The target was the probable chemoreceptor glutamine deamidase CheD from Planctomycetota.

Target sequence: MTAGMVRKFLRPGGFYAGRQSVIAETLVGSCVAVCLYNFKERFGAMNHFLRARPHDMGDADIGQYGVLSTQHLVEAVMRLDPELTHYRASVFGGAAVLRTPNADNRIGAANVQAALEILGSARIRVVHQEVGGTRGRRIRFNTETGEIECRFAGDIRGPRGEP

Starting nanobody, numbered sequentially along the chain: QVQLVESGGGLVQAGGSLRLSCAASGSIFEILSRGWYRQAPGKQRELVATINSDGTIFYADSVKGRFTISRDNAKNTVYLQMNSLKPEDTAVYYCRHLLWVGDTADVYWGQGTQVTVSS

Structure prediction before any mutation:
């Protein structure tokens, strides 16, 4: 089934929405991936939003990157099919993978909350969440079937920015 | 085919200023969001600033008050004015756009431009 499908790996800051069937993959630690599946027309969209490391950030500012990216995801799918009840959302990530004082523990939670707030405001049903904890996750989303595989990655050692 | 080209990087002393530009060209496209990201040696790539098609702007806390994003829609160009530069701003700066080409929304990156801030 998935042999011959286009594969798209989403690095931090990555984004895909379209009617083409793809296998969208990503690896998330404290970042978050949101998958939207249109079960009526059988297509999907996925983000992986970047997280700038907070230096002086207050609690209110931590989730804004997730707000921006998830707003764009909703806007994109509305352009393809404006009936938001045709979508199902799944949310992954938000782990506390860096064991540094205070900041990493809050980054994951804020990212998940930002995604869920946008999805809730859009009234998109969230049918699955695999969030939090201390381990990274590998996500594989088949946008044709809506099937999502989520597996724990081994320990994610800090940022690995190389493709 | 869509192409993003950054320019304006270089070496500057701490406290100085630089202005980066990113020109978008190629096939027919519709821009959803324009942005600047950076990656310092040994660090994860991070968002610096974005400007959406409706003009809404976001800045990372580390650059608020020092950096200004702006655009010239007629030239399909986005700018980053960087003032009061610090050694910590040293990084490769990348232009990133979220674009519609046909019915597909996808991310396009420029090649990057080096900014080095000396003490």
């Amino acid at each position: 089934m998935t042999a011959g499908m286009v594969r798209k790996f989403l690095r931090p800051g990555g984004f895909y929405a379209g009617r083409q069937s793809v296998i969208a993959e990503t690896l998330v630690g404290s970042c978050v991936a949101v998958c939207l599946y249109n079960f009526k027309e059988r297509f999907g969209a996925m983000n992986h939003f970047l997280r700038a490391r907070p230096h002086d950030m207050g609690d209110a500012d931590i989730g804004q990157y997730g707000v921006l990216s998830t707003q764009h995801l909703v806007e994109a799918v509305m352009r393809l099919d404006p009936e938001l009840t045709h979508y199902r959302a799944s949310v992954f990530g938000g782990a506390a993978v860096l064991r540094t004082p205070n900041a990493d523990n809050r980054i994951g939670a804020a990212n998940v909350q930002a995604a869920l707030e946008i999805l809730g405001s859009a009234r998109i049903r969230v049918v699955h969440q695999e969030v939090g904890g201390t381990r990274g996750r590998r996500i594989r989303f088949n946008t044709e079937t809506g099937e999502i595989e989520c597996r724990f990655a081994g320990d994610i050692r800090g940022p690995r920015g190389e493709p | 085919q869509v192409q993003l080209v950054e320019s304006g990087g270089g070496l500057v002393q701490a406290g100085g200023s630089l202005r980066l530009s990113c020109a978008a060209s190629g096939s027919i496209f519709e821009i959803l969001s324009r942005g600047w990201y950076r990656q310092a040696p040994g660090k994860q790539r991070e968002l610096v600033a974005t400007i959406n098609s409706d003009g809404t702007i976001f800045y990372a806390d580390s650059v608020k008050g020092r950096f200004t994003i702006s655009r010239d829609n007629a030239k399909n160009t986005v700018y980053l004015q960087m003032n009061s530069l610090k050694p910590e701003d040293t990084a490769v700066y990348y232009c990133r756009h979220l674009l519609w080409v046909g019915d597909t929304a996808d991310v396009y990156w420029g090649q990057g431009t080096q900014v080095t801030v000396s003490s």

All structures and outcomes described here were predicted by computation, and none was tested experimentally.

## Trial 1: Binder positions 96 and 104

With R96->K/T104->G in the binder's CDR3, predicted binding went down sharply. R96 had donated a hydrogen bond to the backbone of target G13, and T104 had rested against target Y16. The variant could not be placed reliably. Lysine keeps the charge but has less reach than arginine, and glycine offers no side chain, so either could have been responsible. The starting design remained the current lead.

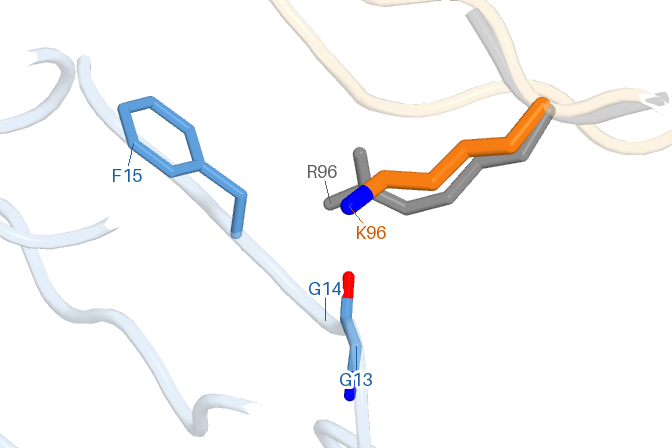
R96->K near target G13, G14 and F15, overlaid on the earlier pose, with the old side chain gray, the new one orange and target residues blue. Only one of the repeated predictions is pictured each time, with dashes for its possible hydrogen bonds; the text follows the consensus of the predictions, so the two can differ.

## Trial 2: Binder positions 33 and 98

Predicted engagement of the target by the S33->P/L98->Y variant waned markedly. Binder L98, in CDR3, had lain against the rings of target F15 and H72, while S33, in CDR1, only grazed H72. No dependable pose emerged. Tyrosine may have been too bulky for that space, or proline may have distorted the backbone. Neither was kept.

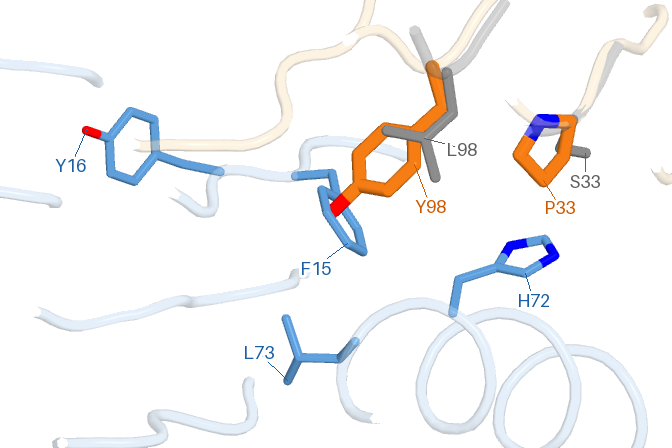
L98->Y and S33->P superimposed on the earlier pose, with target F15, Y16, H72 and L73.

## Trial 3: Binder positions 58 and 100

Modelled binding under F58->I/W100->M was severely impaired. In the binder's CDR2, F58 had covered the target's helical residues Q64 and L68, which isoleucine hardly reached. In CDR3, W100 had spanned target A76, R79 and L80, whereas methionine retained only R79. Binder D103 gained a contact with target R19, but this apparently did not make up for the loss of broad aromatic surfaces. The current lead stood.

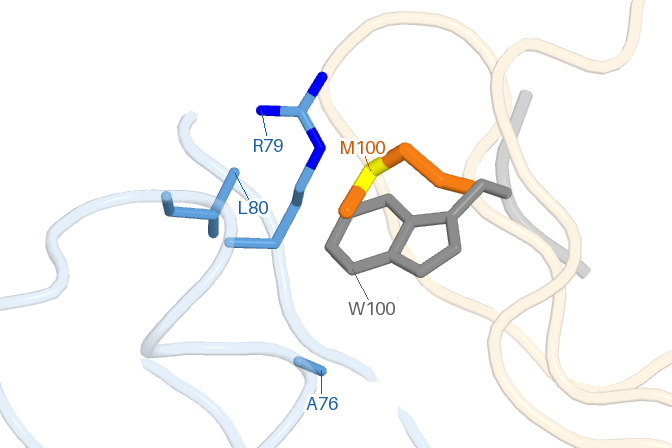
W100->M beside target A76, R79 and L80.

## Trial 4: Binder positions 58 and 98

On this prediction, F58->I/L98->V made binding much weaker. Both substitutions shrank hydrophobic side chains, one facing target Q64 and L68 and the other target F15 and H72. The variant's position was uncertain, so looser packing was only an inference. F58->I had already appeared in an unfavorable pair, leaving the effect of valine unresolved. Both were discarded.

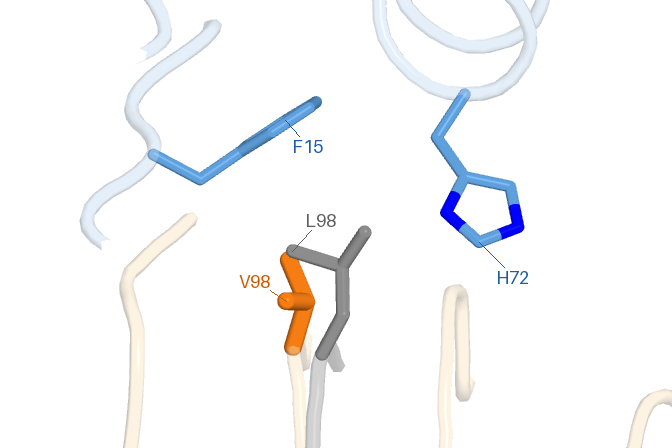
L98->V laid onto the earlier pose, next to target F15 and H72.

## Trial 5: Binder positions 103 and 105

Expected binding after D103->G/A105->V was far weaker. Binder A105 had touched target F15 and formed a backbone-to-backbone hydrogen bond with A17 in a target strand. Binder D103 had only skirted target A17, G18, R19 and L80. No trustworthy complex was obtained. Valine might have crowded the closely paired backbones, or glycine might have loosened CDR3. The current lead was unchanged.

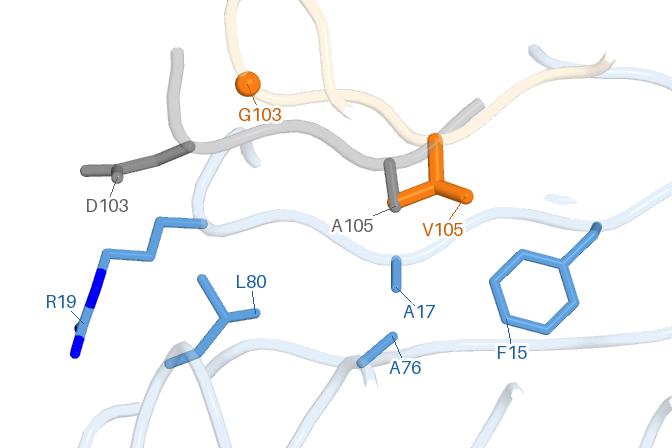
A105->V and D103->G with target F15, A17, R19, A76 and L80.

## Trial 6: Binder positions 58 and 100

With F58->I/W100->Q, computed binding fell steeply, and the variant had no well-defined pose. The binder again lost the ring facing target Q64 and L68. Glutamine, smaller and more polar than tryptophan, was also a poor chemical match for target A76, L80 and the aliphatic stem of R79. Because F58->I accompanied both replacements of W100, the tryptophan's own contribution could not be separated. Neither substitution was retained.

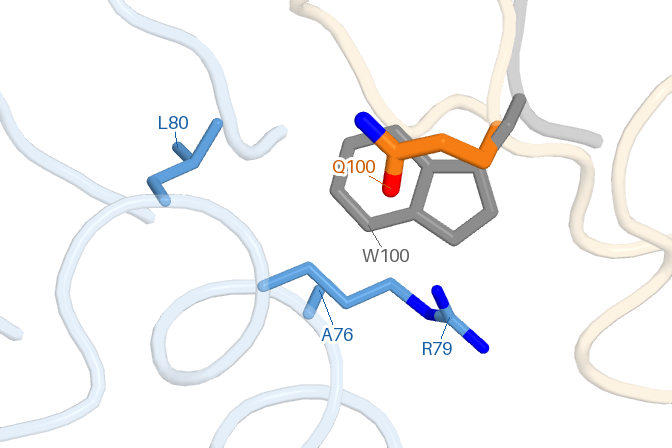
W100->Q facing target A76, R79 and L80.

## Trial 7: Binder positions 50 and 98

Predicted engagement by the T50->I/L98->I variant intensified. In the binder's CDR2, I50 made only marginal contact with target L68, as threonine had, and I98 met target F15 and H72, as leucine had. These unchanged partners did not explain the gain. A less polar neighbor for L68 or a better fit from isoleucine's branching at 98 was plausible, but neither was isolated. Both substitutions were carried forward in the current lead.

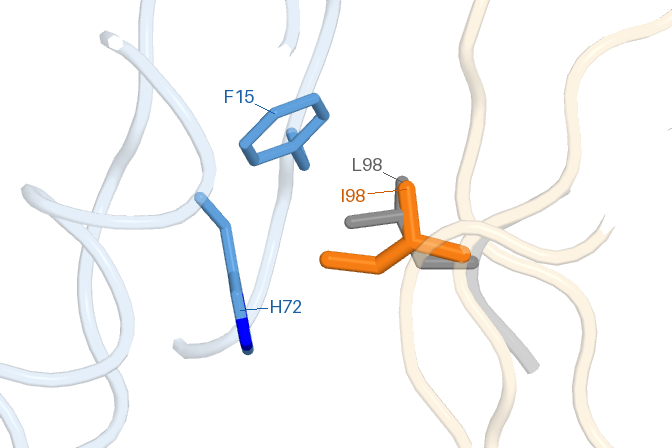
L98->I against target F15 and H72.

## Trial 8: Binder positions 33 and 107

Modelled binding under S33->T/V107->W was greatly impaired. In the current lead, binder S33 sat against target H72, and V107, in CDR3, lay on the target strand at G14 and F15. The variant found no convincing placement. Both substitutions added bulk where the chains already touched, so crowding was a reasonable inference, particularly for tryptophan. The pair was set aside.

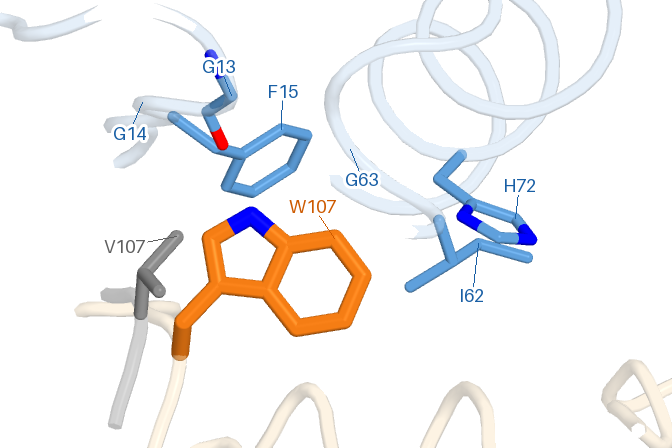
V107->W with target G13, G14, F15, I62, G63 and H72.

## Trial 9: Binder positions 32 and 58

The prediction for L32->P/F58->L was much weaker binding. Binder L32, in CDR1, had contacted target F15 and E75 in the current lead, and F58 still covered target Q64 and L68. The new contacts could not be established. Proline shortens the side chain and restricts the backbone, while leucine at 58 preserves hydrophobicity without the flat aromatic face. The current lead was retained.

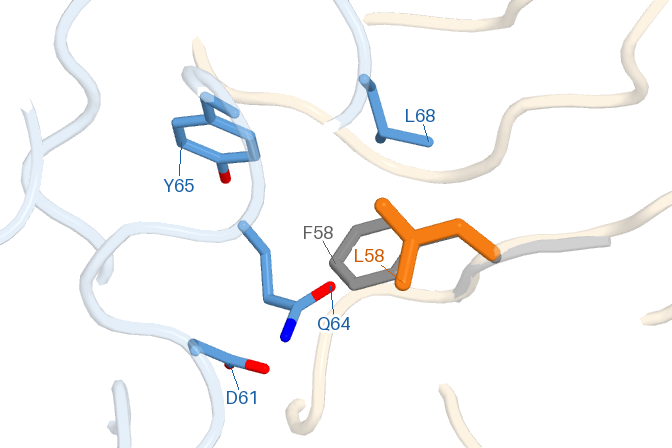
F58->L overlaid on the earlier pose, among target D61, Q64, Y65 and L68.

## Trial 10: Binder positions 32 and 102

Expected binding after L32->P/G102->D was considerably weaker, with no reliable pose. Binder G102, in CDR3, had just brushed target R79. An aspartate might in principle pair with that arginine, but it also removes glycine's backbone freedom. The proline, which again replaced the leucine facing target F15 and E75, could equally have accounted for the result. Neither substitution was adopted.

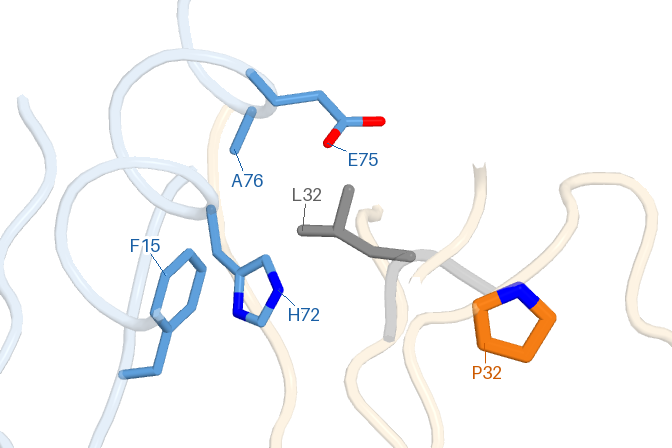
L32->P placed on the earlier pose, with target F15, H72, E75 and A76.

## Trial 11: Binder positions 33 and 104

With S33->N/T104->D, predicted binding dropped a long way, and the binder's orientation was unresolved. Asparagine needed more room than serine beside target H72. Aspartate exchanged the threonine that had rested on target Y16 for a carboxylate, which is costly to shield from water against an aromatic ring. Either mismatch may have mattered, and the current lead stayed in place.

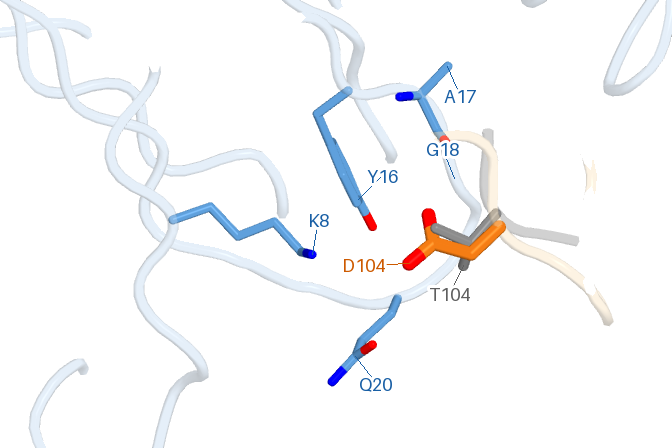
T104->D superimposed on the earlier pose, with target K8, Y16, A17, G18 and Q20.

## Trial 12: Binder positions 96 and 104

Computed engagement by the R96->G/T104->I variant waned substantially, and no credible complex was found. Glycine removed the binder side chain that had hydrogen-bonded to the backbone of target G13. Isoleucine kept threonine's branching next to target Y16, but was larger and lacked the hydroxyl. As in trial 1, the two positions changed together, so their effects could not be distinguished. Both were dropped.

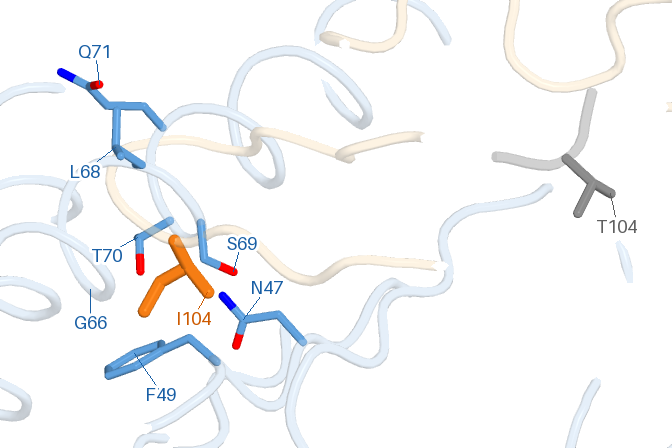
T104->I laid onto the earlier pose, with target N47, F49, G66, L68, S69, T70 and Q71.

## Trial 13: Binder positions 58 and 103

Modelled binding under F58->T/D103->F was heavily impaired. In the current lead, binder D103 formed a salt bridge with target loop residue R19 and also contacted target L80. Phenylalanine could not supply that charge, and threonine at 58 offered little surface for target Q64 and L68. These were likely costs, although the variant's pose was too uncertain to confirm them. The pair was not kept.

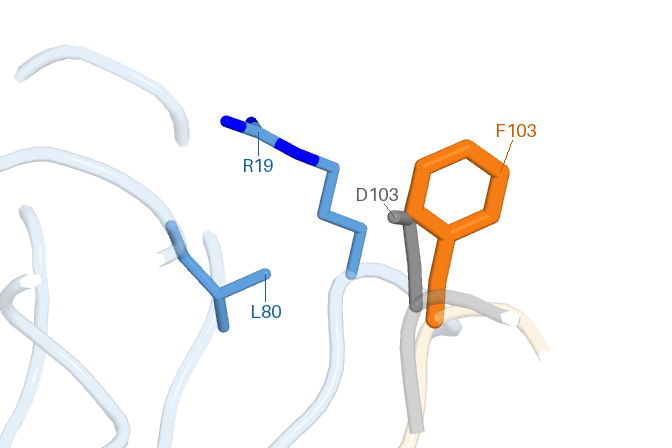
D103->F overlaid on the earlier pose, near target R19 and L80.

## Trial 14: Binder positions 33 and 102

On this prediction, S33->D/G102->L made binding far weaker, leaving no dependable placement. Aspartate introduced charge and bulk where binder S33 had met target H72. Leucine added a sizable side chain where binder G102 had approached target R79. Small residues may have suited both sites, whether for clearance or for loop shape. The current lead was unaltered.

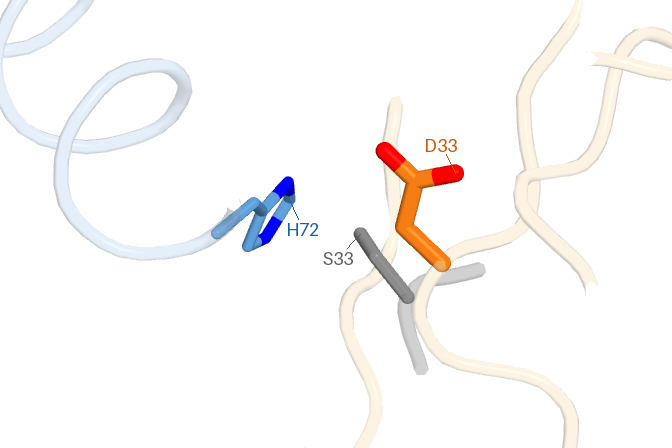
S33->D next to target H72.

## Trial 15: Binder positions 53 and 106

Expected binding after S53->T/D106->E was stronger. In the binder's CDR3, E106 preserved the aspartate's salt bridge with target K8 and added contact with target Y16, plausibly through its extra methylene group. In CDR2, S53 had hydrogen-bonded to target E75, which T53 scarcely touched. Binder framework residue E46 also came near the like-charged target D56. The added packing may have outweighed these apparent costs, although neither substitution was tried alone. Both entered the current lead.

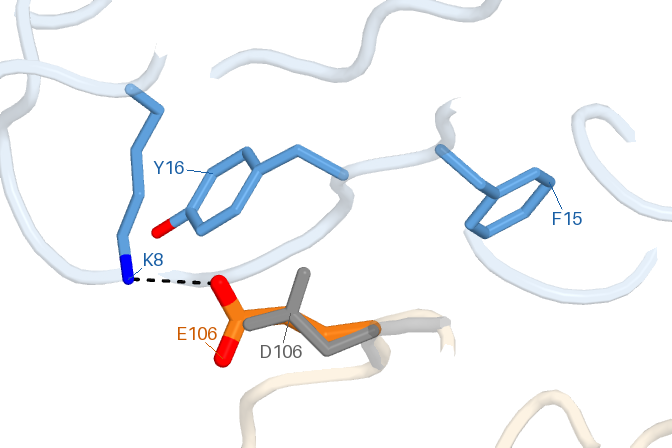
D106->E with target K8, F15 and Y16.

## Trial 16: Binder positions 103 and 105

With D103->T/A105->V, predicted binding went down sharply, and the variant could not be positioned with confidence. Threonine lacked the charge that had paired binder D103 with target R19. Valine again added bulk where the backbone of binder A105 had bonded to target A17. The result echoed trial 5, but did not show which position was more sensitive. Neither substitution went forward.

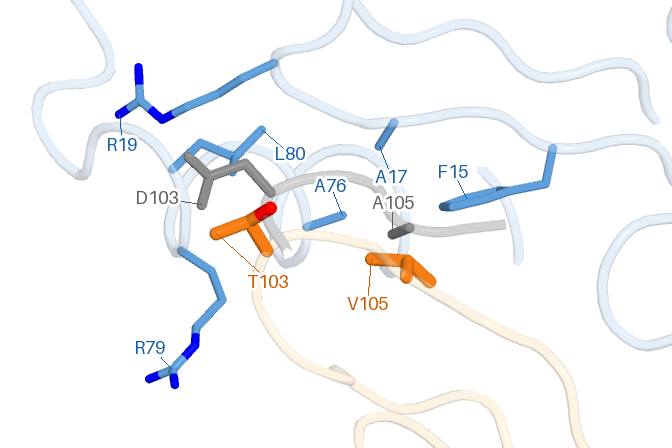
A105->V and D103->T among target F15, A17, R19, A76, R79 and L80.

## Trial 17: Binder positions 33 and 50

Computed engagement by the S33->M/I50->P variant waned. Binder M33 still contacted target H72, and P50 lay more closely against target L68 than isoleucine had, but binder I98 lost its contact with H72. The longer methionine or the constrained proline may have shifted the surrounding packing, so a closer local contact did not mean a better interface. The current lead stood.

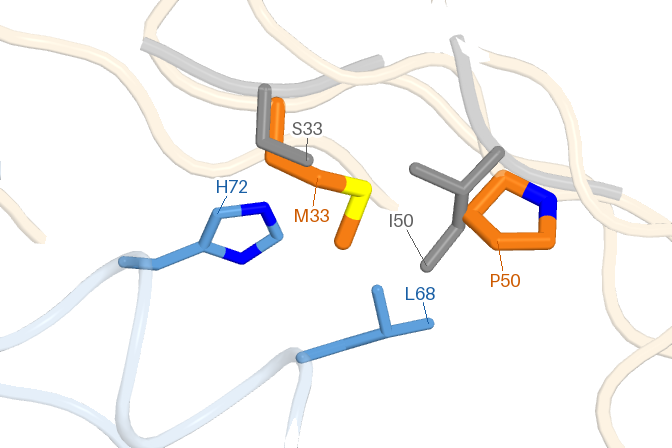
S33->M and I50->P beside target L68 and H72.

## What the target favored

The best design came from trial 15 and carried T50->I/S53->T/L98->I/D106->E. It had a confidently modelled interface and was predicted to bind far better than the starting nanobody.

Final sequence: QVQLVESGGGLVQAGGSLRLSCAASGSIFEILSRGWYRQAPGKQRELVAIINTDGTIFYADSVKGRFTISRDNAKNTVYLQMNSLKPEDTAVYYCRHILWVGDTAEVYWGQGTQVTVSS

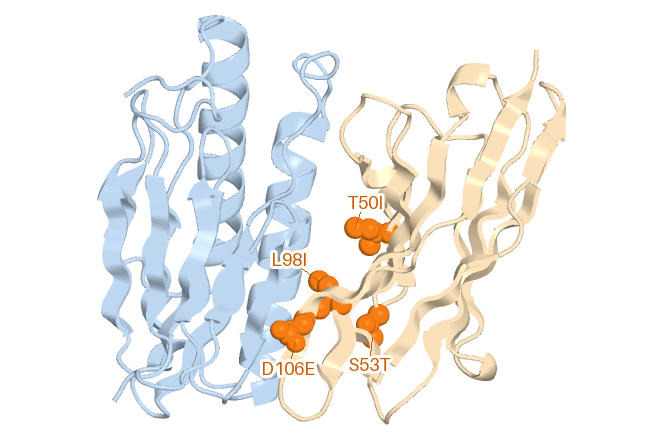
The whole final complex, with the target pale blue, the binder pale orange and side chains that differ from the start as orange spheres.

The predictions favored a CDR3 fitted closely to the target's strand surface. Binder R96 bonded to the backbone of G13, a small A105 paired with A17, and the compact T104 and V107 lay against Y16 and G14–F15, respectively. Acidic binder residues met the target's positive charges: E30 with R79, D103 with R19, E106 with K8 and framework E46 with R53.

Against the target's helices, the models favored broad aromatic side chains, with binder F58 on Q64 and L68 and W100 on A76, R79 and L80. Target F15 was met by the aliphatic binder residues L32 and I98, and target H72 by I98, a small S33 and a hydrogen bond from N52. Binder framework residues Y37 and L47 added contacts with target L50 and Y65.

The predictions argued against shrinking the aromatics, replacing R96, removing the charge at 103, enlarging residues 33, 102, 105 or 107, and placing proline at 32, 33 or 50. Since all substitutions were made in pairs, these cautions were inferences about individual positions. Both predicted gains came from conservative changes that largely preserved the existing contacts.